# Designing a minibinder for S-adenosylmethionine decarboxylase

The target is the S-adenosylmethionine decarboxylase proenzyme from Chloroflexota.

Target sequence: MNQLEPLGILILKSLGTQILLDLENCNSDILDDIDLIKTILKEAASLSGATIIGETFHKFQPVGVTGVVSIAESHICIHTWPEYSYASVDIFSCGDDFNLETASQIIGERLESTDSFSRVIERGLRDGQSNEDSNK

Starting binder: GLLRAYLDDPDSPEGREGREMALATLDDMQFMIDLMVAEAESGNPDPELMDFYIDIYERVVERYEALAN

The predicted pose of the binder on its target:
């Protein structure tokens, strides 16, 4: 199984990956609890292999929380809408030291979301393909 | 709305609530402005994160407009 495909496929590699995550049917009491939201984001970062270098959280009136956890050139950001049982999350990882999938899963589980949608965006795309032409 | 209650009678329970809500809404706006400015002044602003912040800010503005009628 050692034959390279001579298809000439151009493989792009990214300098960073971003997940835009919409979490529906969350627990509204958790969504409005700034201390618990802070704990959840920091746990998601740490268990996903990140070292937190900064954090900023704010409780909105009448309800809702915005939180940002900074991880060198990476981040996890959230805003909650308890009135809709909904949270919007933006997760960006520069490089590969931070597992975006693990962070997304932890946040969704801790907010008790039962329906989610995500979009993955690759940032800083570079040409990394090299071997597809050699055999033909 | 609640801001009108403050202007009519600042010492009423409704007037005091109106003042507190207006001040809290201004704090919410300032927090979002600070996040947007910090991102805009970073060496590599993230357009998706800016859109994220702008959406939140716009909803806070809508709340303030509702207070003022």
């Amino acid at each position: 199984m050692n034959q390279l495909e001579p298809l000439g496929i151009l493989i792009l590699k990214s300098l960073g990956t971003q997940i835009l995550l919409d979490l529906e049917n969350c627990n509204s009491d958790i969504l409005d609890d700034i201390d618990l939201i802070k704990t959840i984001l920091k746990e998601a970062a740490s268990l996903s292999g990140a070292t937190i270098i900064g954090e900023t959280f704010h409780k909105f009136q009448p309800v809702g929380v915005t939180g940002v956890v900074s991880i060198a050139e990476s981040h996890i950001c959230i805003h909650t809408w308890p009135e809709y049982s909904y949270a919007s999350v933006d997760i960006f990882s520069c490089g590969d030291d931070f597992n975006l999938e693990t962070a997304s899963q932890i946040i969704g589980e801790r907010l008790e979301s039962t329906d989610s949608f995500s979009r993955v965006i690759e940032r800083g795309l570079r040409d990394g393909q090299s071997n597809e032409d050699s055999n033909k | 709305g609640l801001l009108r209650a403050y202007l009519d009678d600042p010492d009423s329970p409704e007037g005091r609530e109106g003042r507190e809500m207006a001040l809290a809404t201004l704090d919410d706006m300032q927090f979002m402005i600070d996040l947007m400015v910090a991102e805009a002044e970073s060496g590599n602003p993230d357009p998706e994160l800016m859109d994220f912040y702008i959406d939140i800010y716009e909803r806070v503005v809508e709340r303030y407009e509702a207070l003022a009628n």

Every structure and binding effect here is a computer prediction, not a measurement.

## The target's central strands and Phe60 loop

What happens when F52Y and I56T enter the binder's third helix? In the parent, meaning the best design so far, Phe52 lies against target Cys77, Ile78, Ser88 and Asp90, and Ile56 against target Phe60 and His79. The variant is predicted to bind far worse. No reliable pose emerges. Both changes add a hydroxyl, which may be costly to bury.

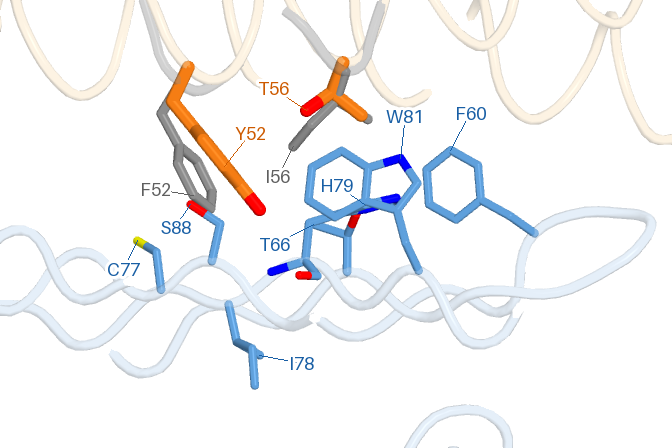
F52Y and I56T on the parent's pose near target Phe60, Cys77 and His79, with old side chains gray, new ones orange and target residues blue. Throughout, dashed lines are the polar contacts of just the one model drawn; a bond that most other predictions lack is treated as absent in the text.

How does the binder fare with D28L and D46L? Asp28, in its second helix, touches target Phe60 and hydrogen-bonds to target His58 and the Gln61 backbone, while its loop residue Asp46 forms a salt bridge with target Arg123. Predicted affinity decreases sharply. The variant cannot be placed with confidence, plausibly because leucine can make none of those polar links.

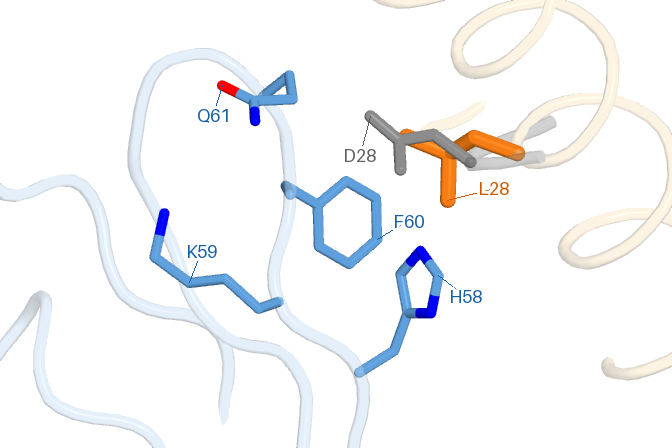
D28L on the parent's pose, beside target His58, Phe60 and Gln61.

What does F52S do alone, replacing the ring that covers target Cys77 and its neighbors? It is predicted to impair binding severely. The pose becomes uncertain, suggesting that this parent depends on the ring's packing.

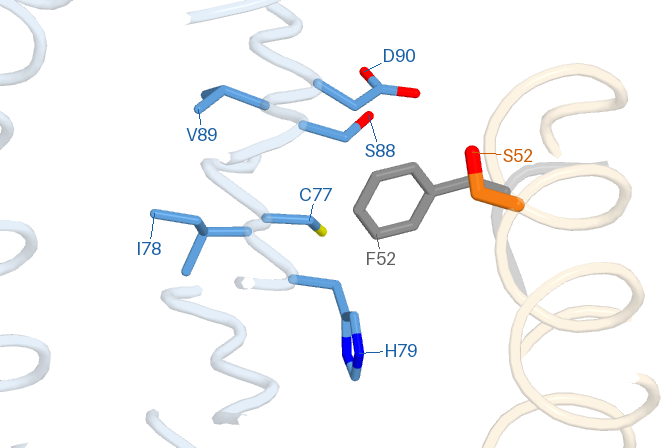
F52S on the parent's pose, facing target Cys77, His79 and Asp90.

And if F52Q replaces that ring while M32L alters a second-helix residue resting on target Phe60? This variant is expected to be a much weaker binder. Again there is no trustworthy pose. Losing the ring could be enough, leaving the effect of M32L unknown.

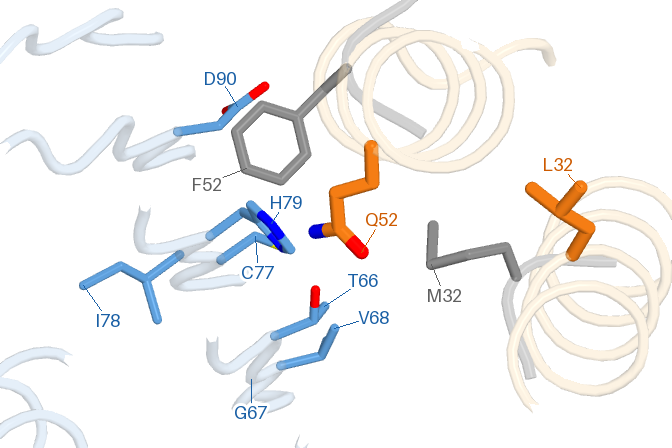
F52Q and M32L on the parent's pose, near target Thr66, Val68, Cys77 and His79.

## Around the target's Gln18 and Cys77

What follows from G1S and E48Y? The binder's Gly1 has no steady target contact, and Glu48, in its third helix, touches only target Gln18. Predicted affinity increases, and both changes are carried forward. Tyr48 spreads across target Gln18, Leu20, Ile121 and Arg123, while Ser1 makes no lasting contact. Neither change is tested alone, but an aromatic ring covering the nonpolar leucine and isoleucine is the likelier explanation.

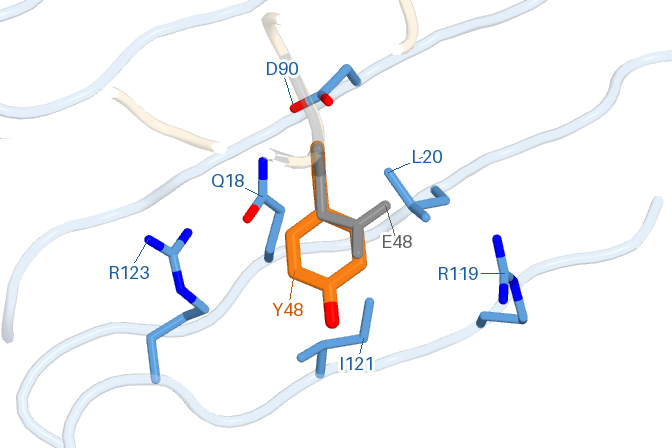
E48Y among target Gln18, Leu20, Ile121 and Arg123.

Do L35I and L49M suit the surface? The binder's Leu35 meets target Val68, and its Leu49 meets target His75 and Cys77. The pair is predicted to impair binding. Met49 keeps those partners and adds target Asp90, but Ile35 leaves Val68 and only grazes target Thr66. Isoleucine branches closer to the backbone and may lack the needed reach.

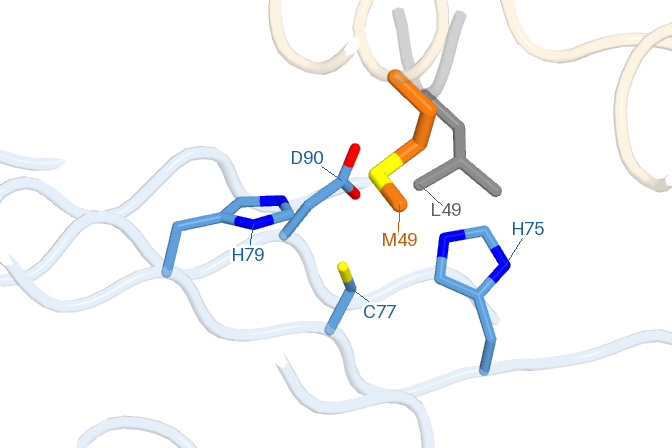
L49M beside target His75, Cys77 and Asp90.

What if F52I and I56F swap two side chains? In this parent, Phe52 lies over target Cys77, Ile78, His79, Ser88 and Asp90, and Ile56 touches target Phe60 and His79. The swap is predicted to bind far worse. It yields no dependable pose. The composition is unchanged, so the placement of bulk probably matters.

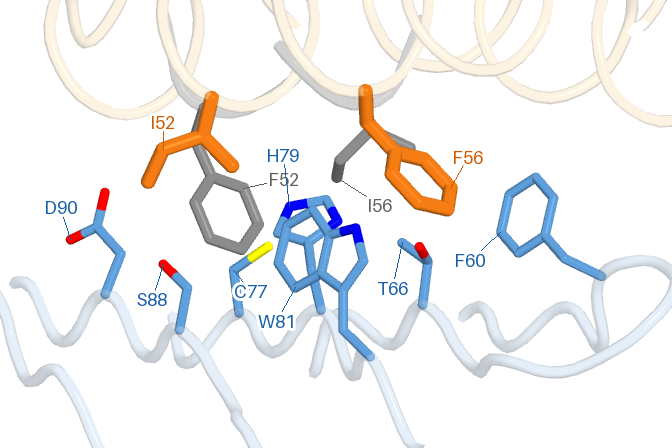
F52I and I56F near target Phe60, Cys77, His79 and Trp81.

How do D28P and L49Y behave, replacing the hydrogen-bonding partner of target His58 and the leucine on target His75 and Cys77? Predicted affinity decreases steeply. The binder shifts: Pro28 hardly reaches His58, and Tyr49 lies on target Gln18, Leu20 and Ile121. A new salt bridge from binder Glu39 to target Arg123 does not compensate. Proline removes the side-chain hydrogen bonds and may distort the helix, while tyrosine may be too large for the leucine's place.

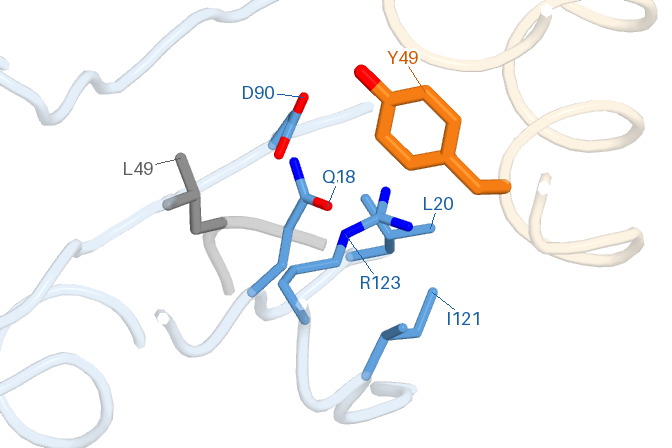
L49Y near target Gln18, Leu20 and Ile121, with the old binder laid onto the new pose.

## Around the target's Phe60 and His79

Does I56V matter, trimming the side chain that touches target Phe60 and His79? Predicted affinity is essentially unchanged, and the parent stays. Val56 keeps both partners, so isoleucine's extra carbon appears dispensable.

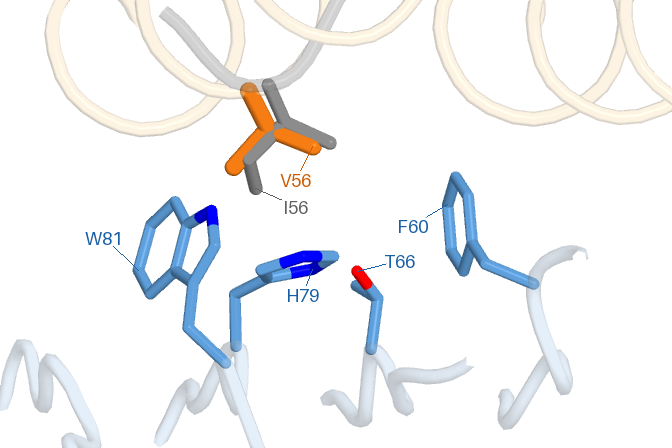
I56V beside target Phe60 and His79.

What about D28R with L35F, replacing the aspartate bonded to target His58 and the leucine on target Val68? The variant is expected to be a weaker binder. In a shifted pose, Arg28 hydrogen-bonds to target His79 and the Val63 backbone and forms a salt bridge with target Glu83. Phe35 moves onto target Thr56 and His58, while binder Phe31 loses target Thr56 and Thr66. The larger side chains seem to gain their contacts at the expense of the original fit.

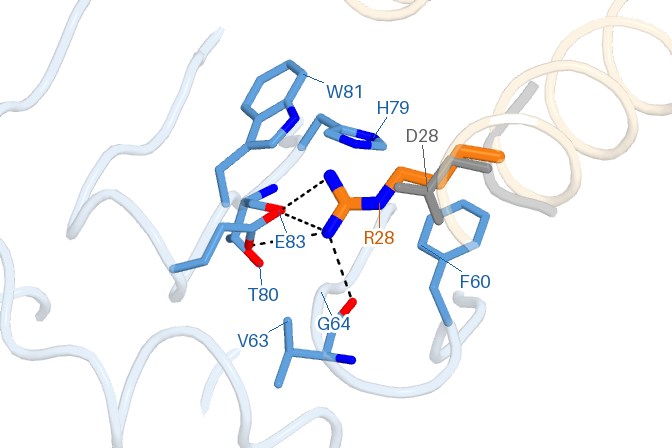
D28R near target Val63, His79 and Glu83, with the old binder laid onto the new pose.

How does A24F combine with I56L? Ala24, in the binder's second helix, sits against target Gln61, and Ile56 against target Phe60 and His79. Together they are predicted to impair binding greatly. No convincing pose is found. A ring may crowd Gln61, or leucine may fit less well than isoleucine.

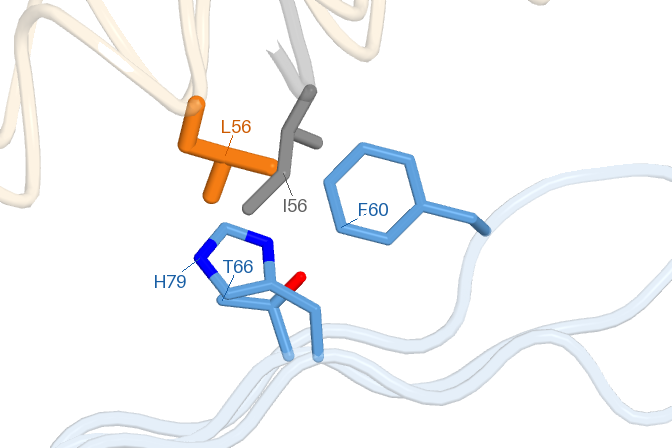
I56L near target Phe60, Thr66 and His79.

What comes of A24V with F52N, changing the alanine on target Gln61 and the ring over target Cys77? The variant is predicted to bind much worse. Asn52 hydrogen-bonds to target His79 but gives up the ring's other contacts. Val24 only brushes Gln61, and binder Asp28 loses its bond to that residue's backbone. Valine may hinder close approach to the loop, though the asparagine could also be responsible.

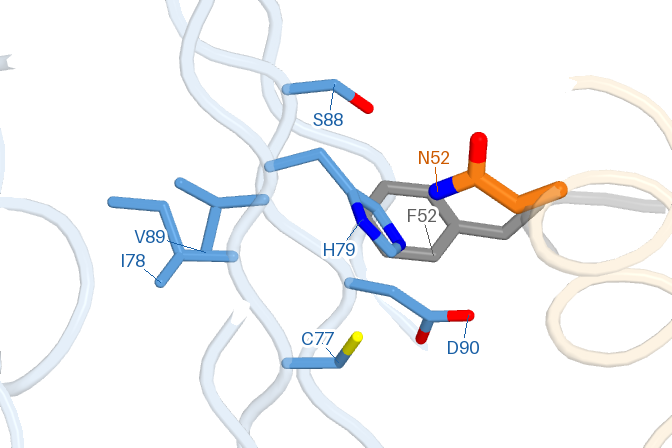
F52N facing target Cys77, His79 and Asp90.

Where do Y48H and I56L lead? Tyr48 covers target Gln18, Leu20, Ile121 and Arg123, and Ile56 touches target Phe60 and His79. Predicted affinity decreases substantially. His48 hydrogen-bonds to Arg123 and meets target Phe92 but leaves the other three partners, while Leu56 trades Phe60 for target Thr66. The binder also loses contacts with target Val68 and Cys77. Both changes give up nonpolar packing, so either could contribute.

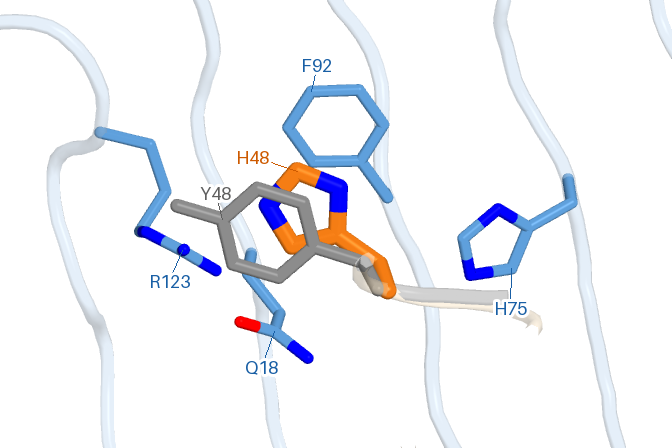
Y48H near target Phe92 and Arg123, with the old binder laid onto the new pose.

## Beside the target's Gln61 and His79

What does A24G do, removing the methyl group that touches target Gln61? It is predicted to improve binding, and it joins the parent. Gly24 makes only faint contact with Gln61, but binder Met21 now reaches target Pro62. Less bulk may let the helix settle against the loop, which fits the poor predictions for variants carrying valine or phenylalanine here.

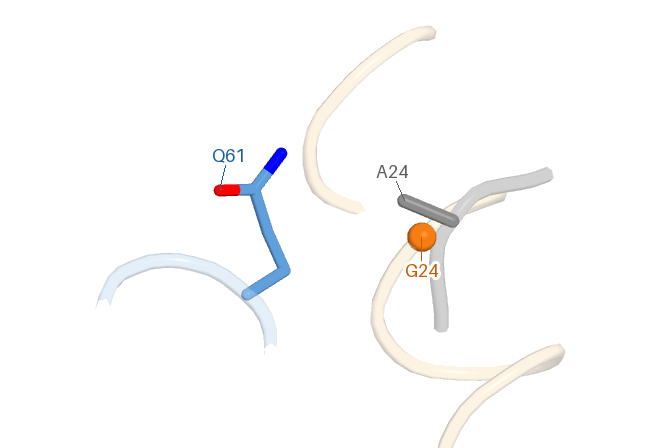
A24G beside target Gln61.

How do M32I and F52T fare? Met32 rests on target Phe60, and Phe52 now covers target Cys77 through His79 and Ser88 through Asp90. This variant is expected to be a weaker binder. Ile32 has no steady target contact, and Thr52 touches only His79. Binder Tyr53 gains His79, but contacts with target Pro62, His75 and Arg123 are lost. Methionine's length may be needed to reach Phe60, though the changes are not separated.

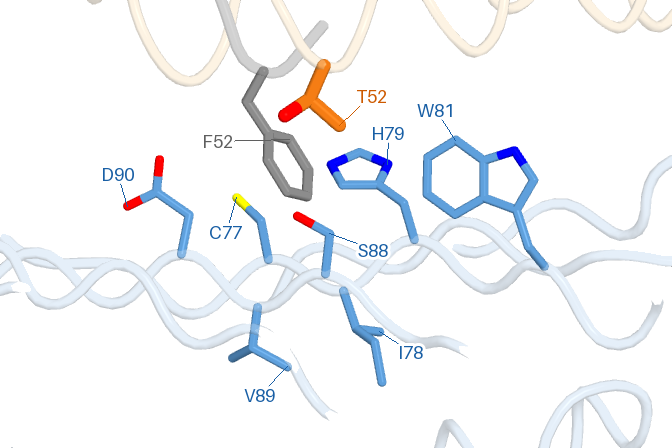
F52T facing target Cys77, His79 and Asp90.

What happens with T25L and F52S? Thr25, in the binder's second helix, just skims target Gln61, while Phe52 has that broad footprint around target Cys77. The variant is expected to be a stronger binder, and both changes are kept. Leu25 lies against Gln61, and Ser52 hydrogen-bonds to target His79. Binder Tyr53 gains target Val68 and His79, and Ile56 gains target Trp81, although Met21 leaves target Pro62.

F52S alone was predicted to be very damaging in the starting design, so context matters. Perhaps Tyr48, Gly24 and Leu25 now hold the binder well enough for a small residue to let its neighbors close in. Neither new change can take the credit alone.

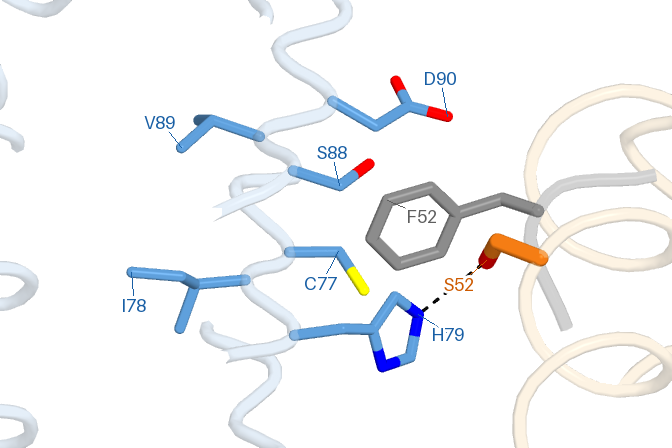
F52S facing target Cys77, His79 and Asp90.

Do D8E and I56V make a difference? Asp8, in the binder's first helix, has no steady target contact, while Ile56 now touches target Phe60, His79 and Trp81. The variant is predicted to bind about as well, and the parent is retained. Glu8 stays out of the interface and Val56 keeps all three partners, although Ser52 packs less against His79. Valine again seems an adequate substitute.

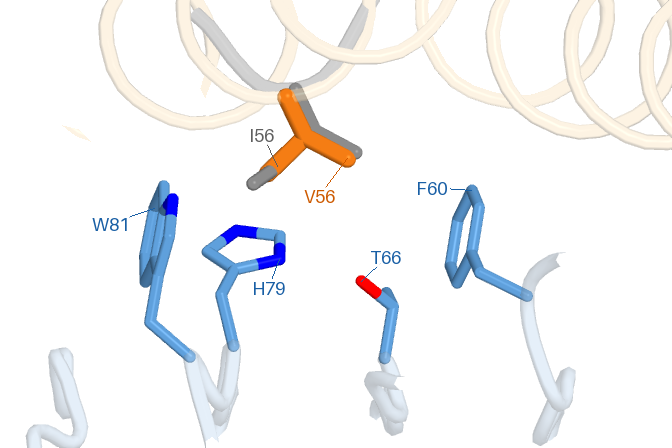
I56V among target Phe60, His79 and Trp81.

What of Y6W and E14A, in the binder's first and second helices, where neither old residue steadily touches the target? Predicted affinity holds about level, and neither is kept. The new residues also lack lasting contacts, which probably explains the indifference.

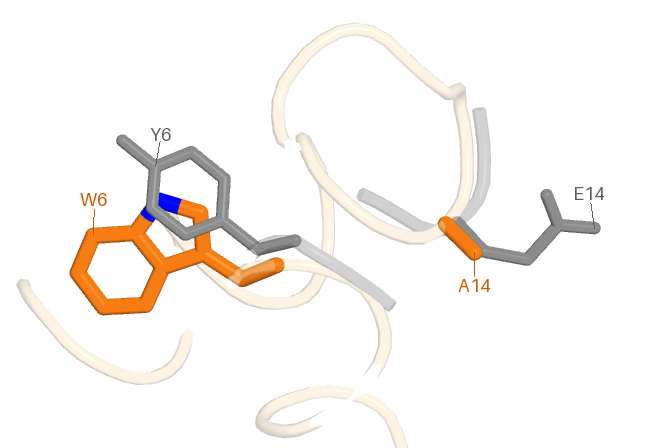
Y6W and E14A, with no target residue close enough to be drawn.

## The whole interface

The best design carries G1S, A24G, T25L, E48Y and F52S. It is predicted to bind far better than the starting design, with a confidently modelled interface.

Its sequence: SLLRAYLDDPDSPEGREGREMALGLLDDMQFMIDLMVAEAESGNPDPYLMDSYIDIYERVVERYEALAN

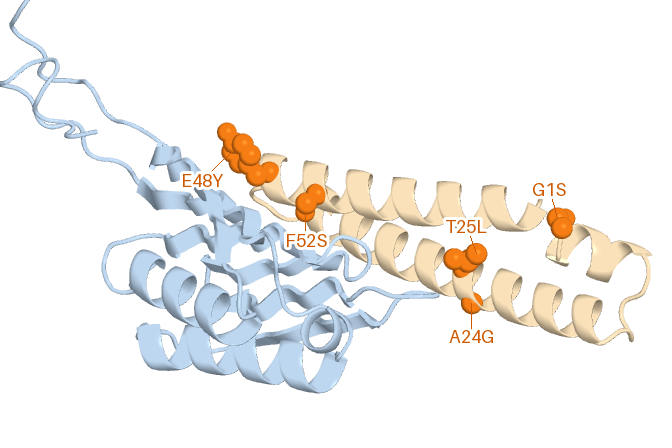
The final complex, with the target pale blue, the binder pale orange and side chains that differ from the start as orange spheres.

The predictions favor nonpolar cover for the target's strands: tyrosine at binder position 48 over target Leu20 and Ile121, Leu49 on target His75 and Cys77, and Tyr53 on target Val68 and His79. Binder Phe31, Met32, Ile56 and Val60 gather around target Phe60, and valine serves about equally at binder position 56. Beside target Gln61, the binder does best with glycine at 24 and leucine at 25.

Polar links complete the modelled interface. Binder Asp28 bonds to target His58 and the Gln61 backbone, and binder Asp46 to target Gln18 and Arg123. The binder's untested Arg59 and Arg63 bond to the target's backbone, with Arg63 also pairing with target Glu83. At binder position 52, serine bonded to target His79 is favored only alongside the other retained changes; every other replacement of the phenylalanine came with weaker predicted binding.

The predictions argue against bulk at binder position 24, against replacing Asp28, Met32, Leu35, Asp46 or Leu49, against histidine at 48, and against leucine, phenylalanine or threonine at 56. These warnings come from paired changes, so each is tentative.